An exposed strand edge, a patch of aromatic and aliphatic side chains, and a loop rich in acids each call for different chemistry, and a binder must supply it all from one small fold. This is the problem posed by the His-Xaa-Ser system protein HxsD from Oceanidesulfovibrio. All structures and binding effects described here are computed, and none is measured.

The target sequence is: MTNQSTTSRPLGLLREIMETIGLEATYAYDDLVFASHNVYLVQFPEDAGGSLRLFFNKDCEEDTARAIENAFVQEAARRDLKAVRAGLYELIASEEDEEIEVTLMPEAD

The starting 74-residue minibinder is: QQRYRIPLFGASASALAEEEEGEEESESRRMRGLLEIMESVLEKLRKANDKASARRYKRYKRRYKRVLRRLLRQ

Backbone model:
Amino acid sequence: MTNQSTTSRPLGLLREIMETIGLEATYAYDDLVFASHNVYLVQFPEDAGGSLRLFFNKDCEEDTARAIENAFVQEAARRDLKAVRAGLYELIASEEDEEIEVTLMPEAD
Amino acid sequence: QQRYRIPLFGASASALAEEEEGEEESESRRMRGLLEIMESVLEKLRKANDKASARRYKRYKRRYKRVLRRLLRQ
Repeated sequence: MTNQSTTSRPLGLLREIMETIGLEATYAYDDLVFASHNVYLVQFPEDAGGSLRLFFNKDCEEDTARAIENAFVQEAARRDLKAVRAGLYELIASEEDEEIEVTLMPEAD
Repeated sequence: QQRYRIPLFGASASALAEEEEGEEESESRRMRGLLEIMESVLEKLRKANDKASARRYKRYKRRYKRVLRRLLRQ
């Protein structure tokens, strides 16, 4: 019997990747994990073996996003994880004062 | 598009937030992360430059201070 996790949410490995590239994981909600400084976030895949999905803050400069994407994909691969750049995200004040709305905007509409 | 609604207060962090050991350190990291998210929203409200955004800024700023006090209180 294998000892490998069959989960689609390898949070421990994800935290290692993010720490290594220099932007630690700071907040997790549902299937999202936010990096420090609100630069990018990671969405876990629906199924085990799927790709981690990177969403960059829409205000993030493209050179910064590309550098993070390249580093993340490389570090994920070292841990047998797939990662892809999937799009942008935006933080919006919800109409409810006690909520914040996150909108993920995939590149391929 | 996918939309998530993150509560500023209330019951549980997701199950993902509970995998880390050291409950006090984990809670502090969570609060700092939440404060960073709220700061981004506050900045956008400040830049929007309309009356409705100004009112929402004041309300969110009060919430921000509340979370900050919890973090500092330990």

The binder meets the target with a strand, a long loop and two helices. Each mutant is compared with the parent sequence, meaning the best design up to that point.

According to the prediction, Q2R/S40F makes the binder no better or worse at holding the target. In the binder's strand, Arg2 trades a hydrogen bond to target Gln43 for a salt bridge to Asp30. In its first helix, Phe40 settles against target Asn38, Asn57 and Leu91. Contacts lost elsewhere may offset these gains, and neither replacement is kept.

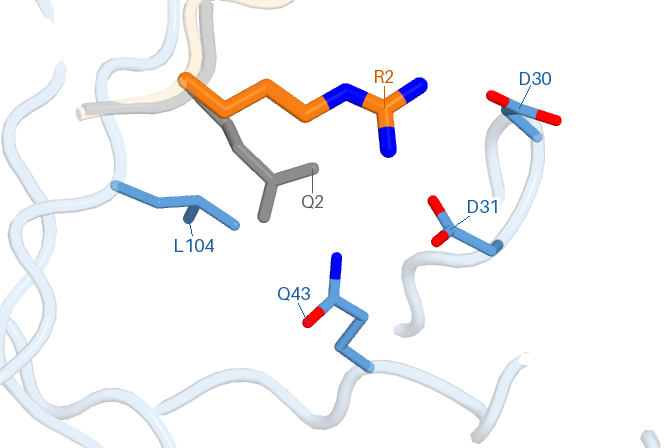
Q2R, with the old side chain gray, the new one orange, and target Asp30, Gln43 and Leu104 blue. Only one of the repeated predictions is pictured each time, with dashes for its possible hydrogen bonds; only those that persist from model to model count as bonds in the text.

The computed effect of Q1N/E36N on binding is neutral. Binder Asn1 rests on target Thr103 and Met105 just as glutamine does. Binder Asn36 gives up a hydrogen bond to the backbone of target His37, apparently at little net cost. The parent sequence stands.

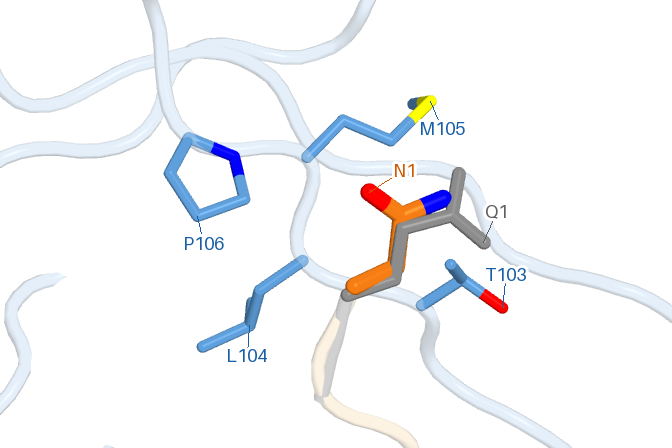
Q1N beside target Thr103 and Met105.

If I6E is introduced into the binder, binding is expected to weaken greatly. Binder Ile6 lies among target Tyr27, Tyr29, Phe34 and Val102 while its backbone pairs with Ile100. The mutant cannot be placed reliably on the target, probably because a carboxylate would have to shed its water in this hydrophobic pocket without a compensating charge.

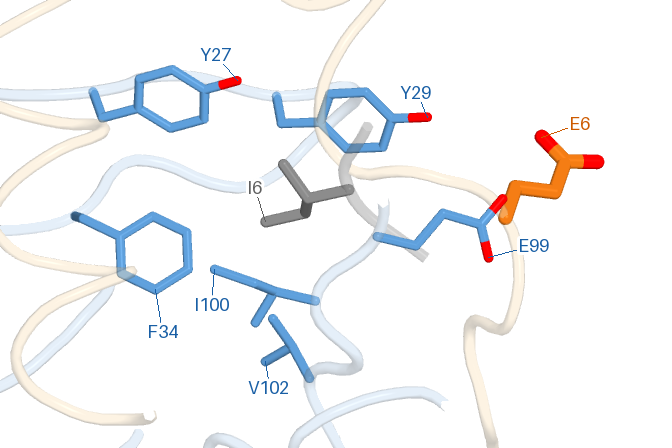
I6E overlaid on the parent pose, among target Tyr27, Tyr29, Phe34 and Val102.

In terms of predicted binding, I37L is a large improvement over the parent sequence. In the binder's first helix, Leu37 retains contact with target Tyr27, Phe34 and Leu91 but leaves Ile100. The contacts alone do not explain the gain. Leucine branches farther from the backbone than isoleucine, which may suit both the helix and the shape of this patch. I37L is carried forward.

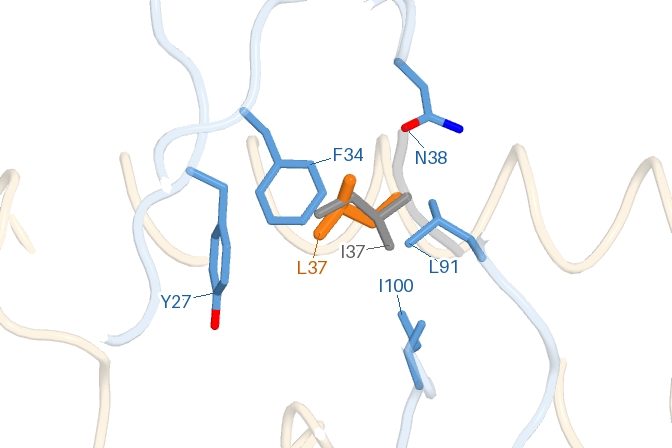
I37L with target Tyr27, Phe34, Leu91 and Ile100.

Swapped into the parent sequence, Q2P leaves modelled binding about the same. Binder Pro2 loses the hydrogen bond to target Gln43, but preserves backbone pairing with Leu104 and adds contact with Pro106. Since arginine is also tolerated here, the backbone may matter more than the side chain. The replacement is not kept.

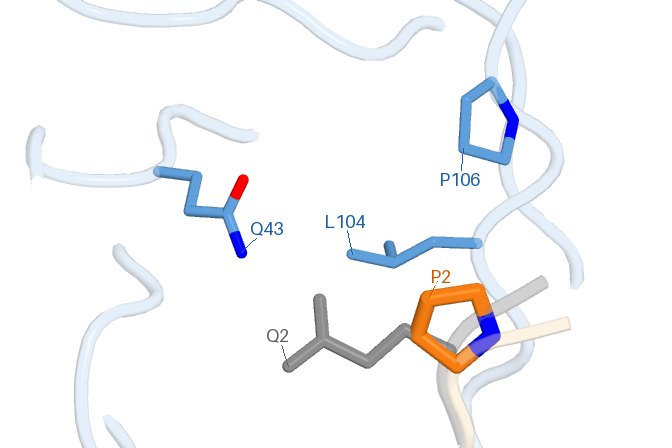
Q2P near target Gln43, Leu104 and Pro106.

The prediction is that E19F/M38F makes the binder much worse at holding the target. Binder Phe19, in the loop, only grazes the surface, while Phe38, in the first helix, presses on target Ile100. Binder Leu8 loses its own contact with Ile100, which suggests crowding, although neither replacement can be blamed alone.

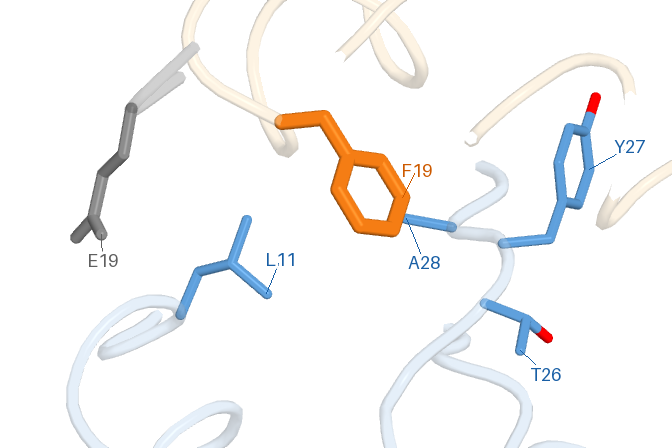
E19F near target Leu11, Thr26, Tyr27 and Ala28, with the parent overlaid on the mutant pose.

The modelled effect of E36A/L37Y on binding is strongly detrimental. In the parent sequence, Glu36 touches target Ser36 and bonds to the His37 backbone, and Leu37 sits on the hydrophobic patch. No dependable bound arrangement emerges for the mutant. Tyrosine may be too bulky, but the loss of glutamate could contribute.

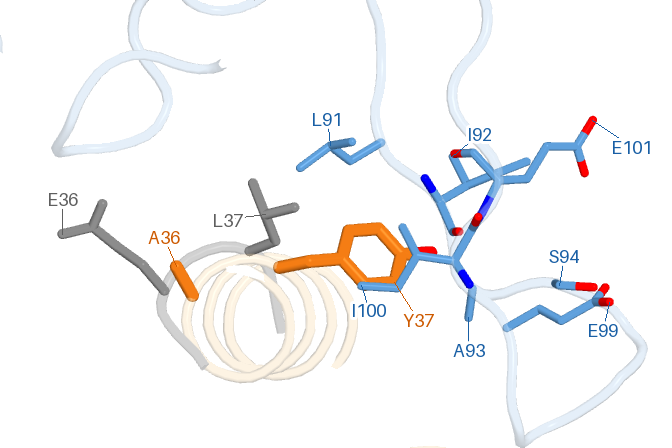
E36A/L37Y overlaid on the parent pose, near target Leu91, Ala93 and Ile100.

If L34I enters the binder's first helix, binding is predicted to weaken. Both side chains lean on target Tyr27, while target Ile100 exchanges contact with binder Val41 for contact with Leu37. Branching next to the backbone plausibly disturbs how the helix sits.

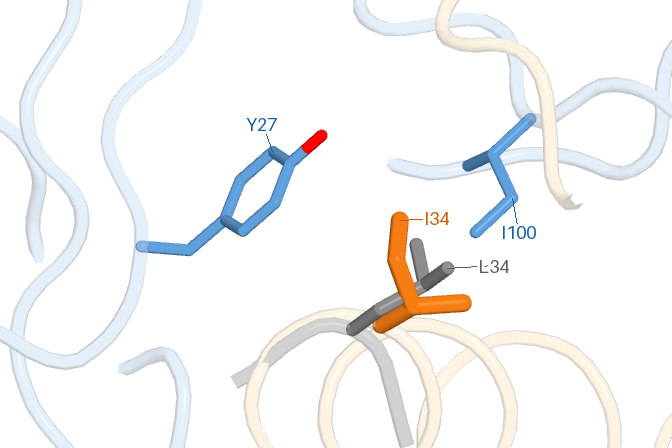
L34I with target Tyr27 and Ile100.

For computed binding, L16V is neither a gain nor a loss. In the binder's loop, Val16 keeps target Leu11 and Ala28 as neighbours and exchanges Arg15 and Tyr27 for Phe44. The loop seems able to resettle around a smaller residue, and the parent sequence is unchanged.

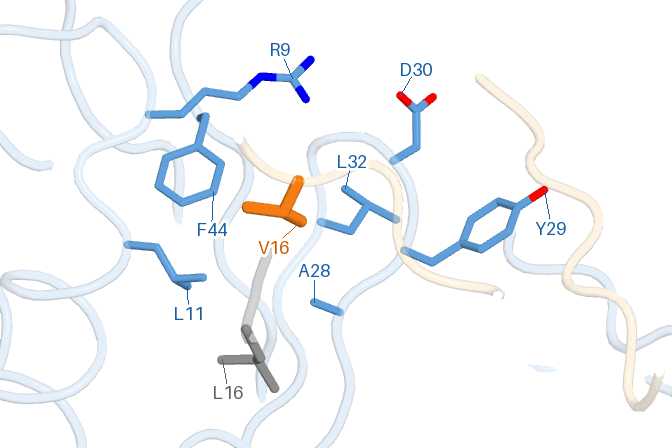
L16V near target Leu11, Ala28 and Phe44, with the parent overlaid on the mutant pose.

Placed in the parent sequence, P7L/F9Q severely impairs predicted binding. Binder Pro7 ends the strand against target Tyr29, whereas Leu7 meets Glu99 instead. Binder Gln9 scarcely reaches target Glu98, on which Phe9 rests. Losing either ring's contact, or proline's rigidity, could be responsible.

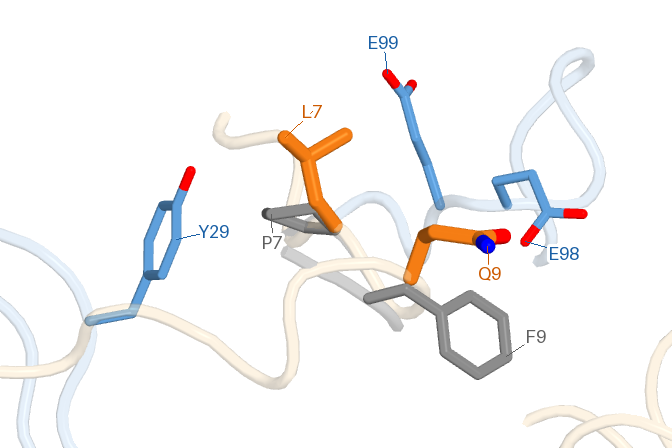
P7L/F9Q beside target Tyr29, Glu98 and Glu99.

According to the prediction, L8V makes the binder worse at holding the target. Just beyond the binder's strand, Val8 preserves the backbone bond to target Glu98 and the packing against Glu98 and Ile100, and even adds Glu99. These contacts do not account for the decline, and touching more residues need not mean fitting better.

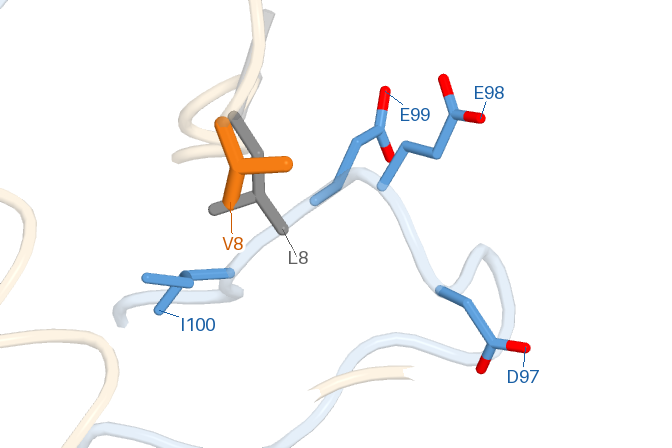
L8V with target Glu98, Glu99 and Ile100.

The computed effect of L37V on binding is highly unfavorable. Binder Val37 touches target Leu91 and Ile100 but no longer reaches Tyr27 or Phe34. Isoleucine reaches both rings yet also trails leucine, so length and branch position both appear to count.

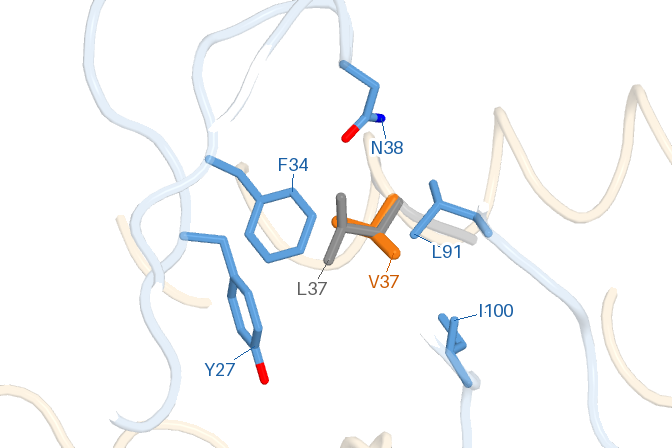
L37V among target Tyr27, Phe34, Leu91 and Ile100.

If K44V/Y60M is introduced, binding is expected to fall sharply. Binder Val44 cannot reproduce lysine's salt bridge to target Glu90 or its hydrogen bond to the Leu91 backbone. In the binder's second helix, Met60 lacks the hydroxyl that bonds to the backbone of target Ser94 and Glu99, and nearby binder Arg56 and Arg59 also lose polar contacts. The damage probably reflects this whole network.

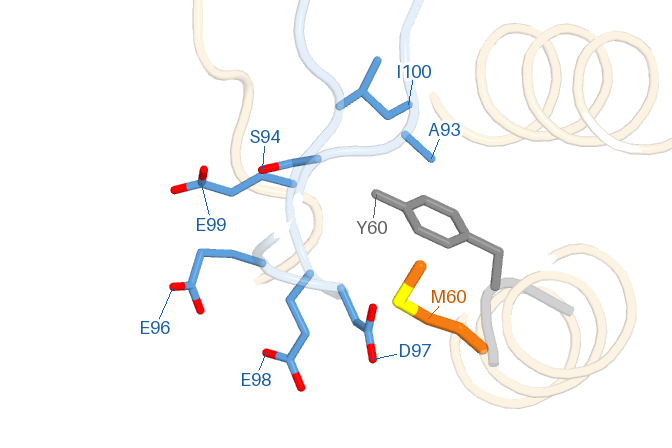
Y60M near target Ser94, Asp97, Glu98 and Glu99.

In terms of modelled binding, S14E/E18P is an improvement over the parent sequence. Binder Ser14 has no stable partner, but Glu14 pairs its backbone with target Ala28 and lies along Tyr29 and Asp30. Binder Leu16 also gains a backbone hydrogen bond to target Arg15. Binder Pro18, like the glutamate it replaces, makes no lasting contact, but may stiffen the loop. Their shares cannot be separated, and both are carried forward.

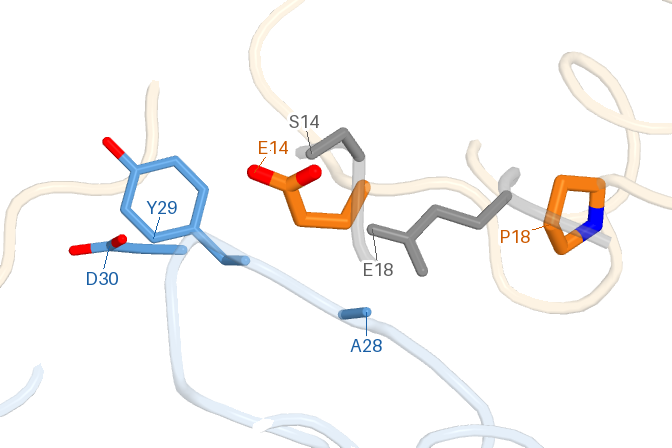
S14E/E18P with target Ala28, Tyr29 and Asp30.

Swapped into this new parent sequence, L8V/L34I greatly impairs computed binding. Both residues keep their partners, but binder Glu14 leaves target Tyr29, binder Val41 leaves target Leu91, and binder Arg56 loses its bond to target Ala93. Each replacement is unfavorable alone in the earlier parent, so their penalties may accumulate.

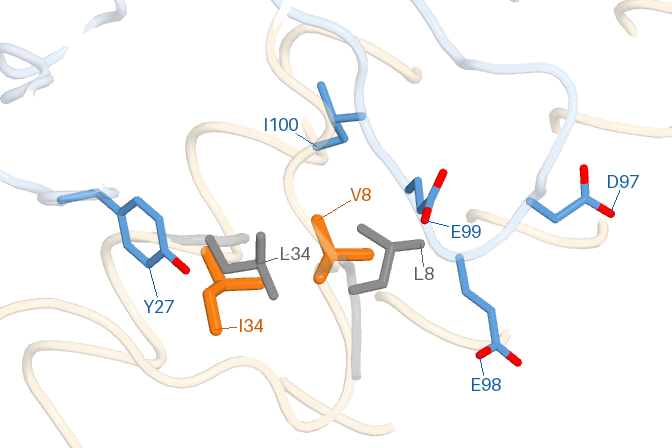
L8V/L34I near target Tyr27, Glu98 and Ile100.

By the prediction, K44H loosens the binder's hold on the target. His44, in the binder's first helix, merely brushes target Lys58, and the bonds to Glu90 and Leu91 disappear. Histidine is shorter than lysine and mostly uncharged, which likely makes it a poor partner for the acid.

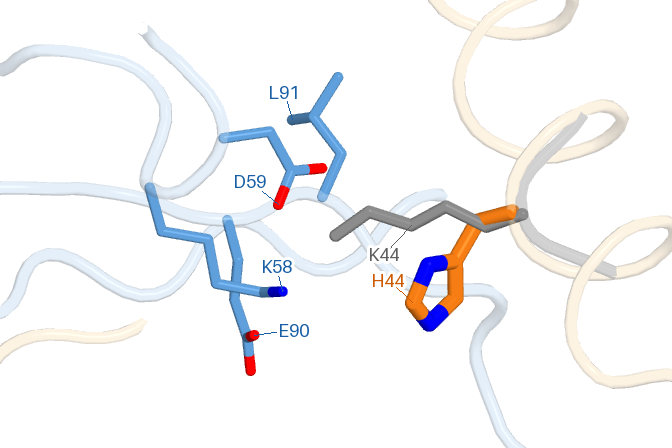
K44H with target Lys58, Glu90 and Leu91.

The predicted effect of L16V on the current parent sequence is detrimental. Binder Val16 keeps leucine's packing partners but loses the backbone hydrogen bond to target Arg15, and binder Glu14 unpairs from target Ala28. This replacement is neutral before S14E/E18P, which suggests that a more closely docked loop is less forgiving.

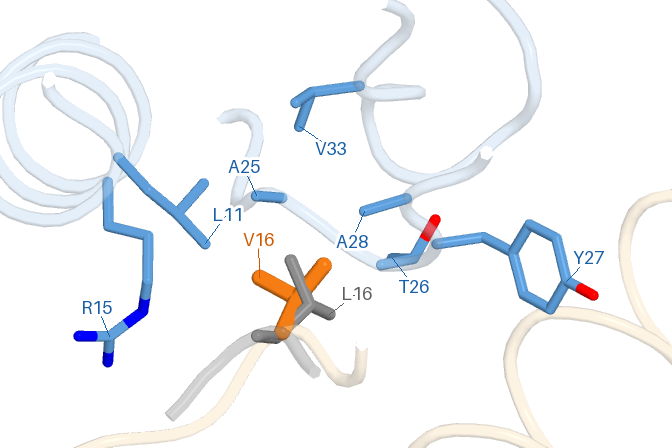
L16V beside target Arg15, Ala25, Tyr27 and Ala28.

If R3A/L8V is introduced into the binder, modelled binding weakens markedly. Ala3 removes the salt bridge from the binder's strand to target Glu101, while binder Val8 keeps its backbone bond to target Glu98. The drop exceeds that for L8V alone, hinting that the bridge matters, although the parent sequences differ.

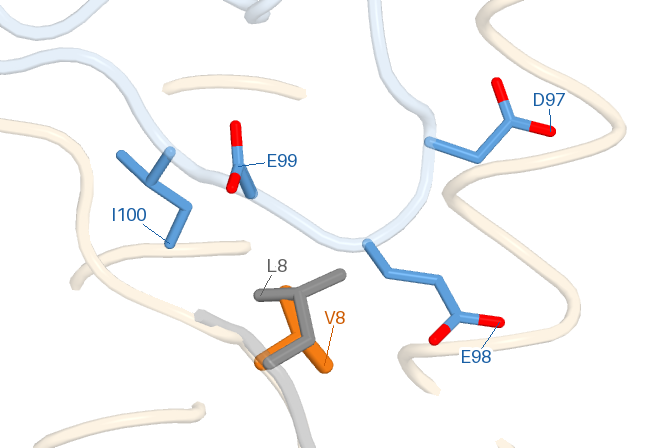
L8V against target Asp97, Glu98, Glu99 and Ile100.

The best design overall is S14E/E18P/I37L, which is predicted to bind far better than the starting binder, through a confidently modelled interface.

Its sequence is: QQRYRIPLFGASAEALAPEEEGEEESESRRMRGLLELMESVLEKLRKANDKASARRYKRYKRRYKRVLRRLLRQ

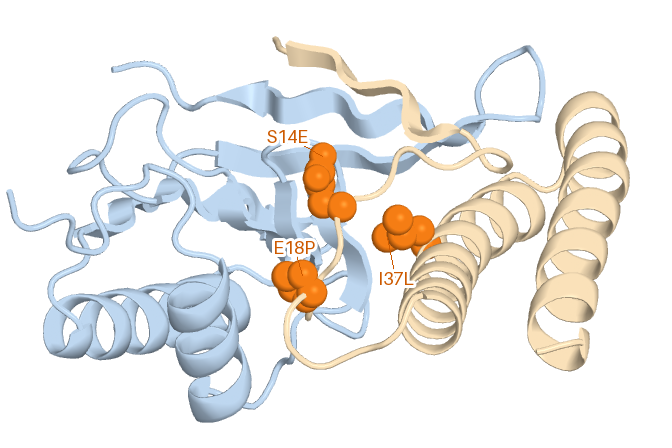
The final complex, with the target pale blue, the binder pale orange, and the side chains changed by S14E/E18P/I37L as orange spheres.

For this target, the predictions favor a binder whose strand and adjoining Leu8 pair with the backbone of target Glu98, Ile100, Val102 and Leu104, beside a closely fitted hydrophobic core. Binder Ile6 and Leu37 cover target Tyr27 and Phe34, and leucine is preferred at binder positions 8, 34 and 37 over the valine or isoleucine tried there. In the loop, Glu14 with Pro18 is favored, and that pair does better with Leu16 than with valine.

Around the core, the predictions favor long cationic side chains facing the acids: binder Lys44 for target Glu90 and probably binder Arg3 for target Glu101. Binder Tyr60 and its neighbouring arginines also appear worth preserving against the acidic loop, whereas binder positions 1 and 2 tolerate change. The changes to avoid are a negative charge at position 6, a short or neutral side chain at 44 and, on evidence from paired replacements only, bulky rings at 37 or 38 and the loss of Pro7 and Phe9.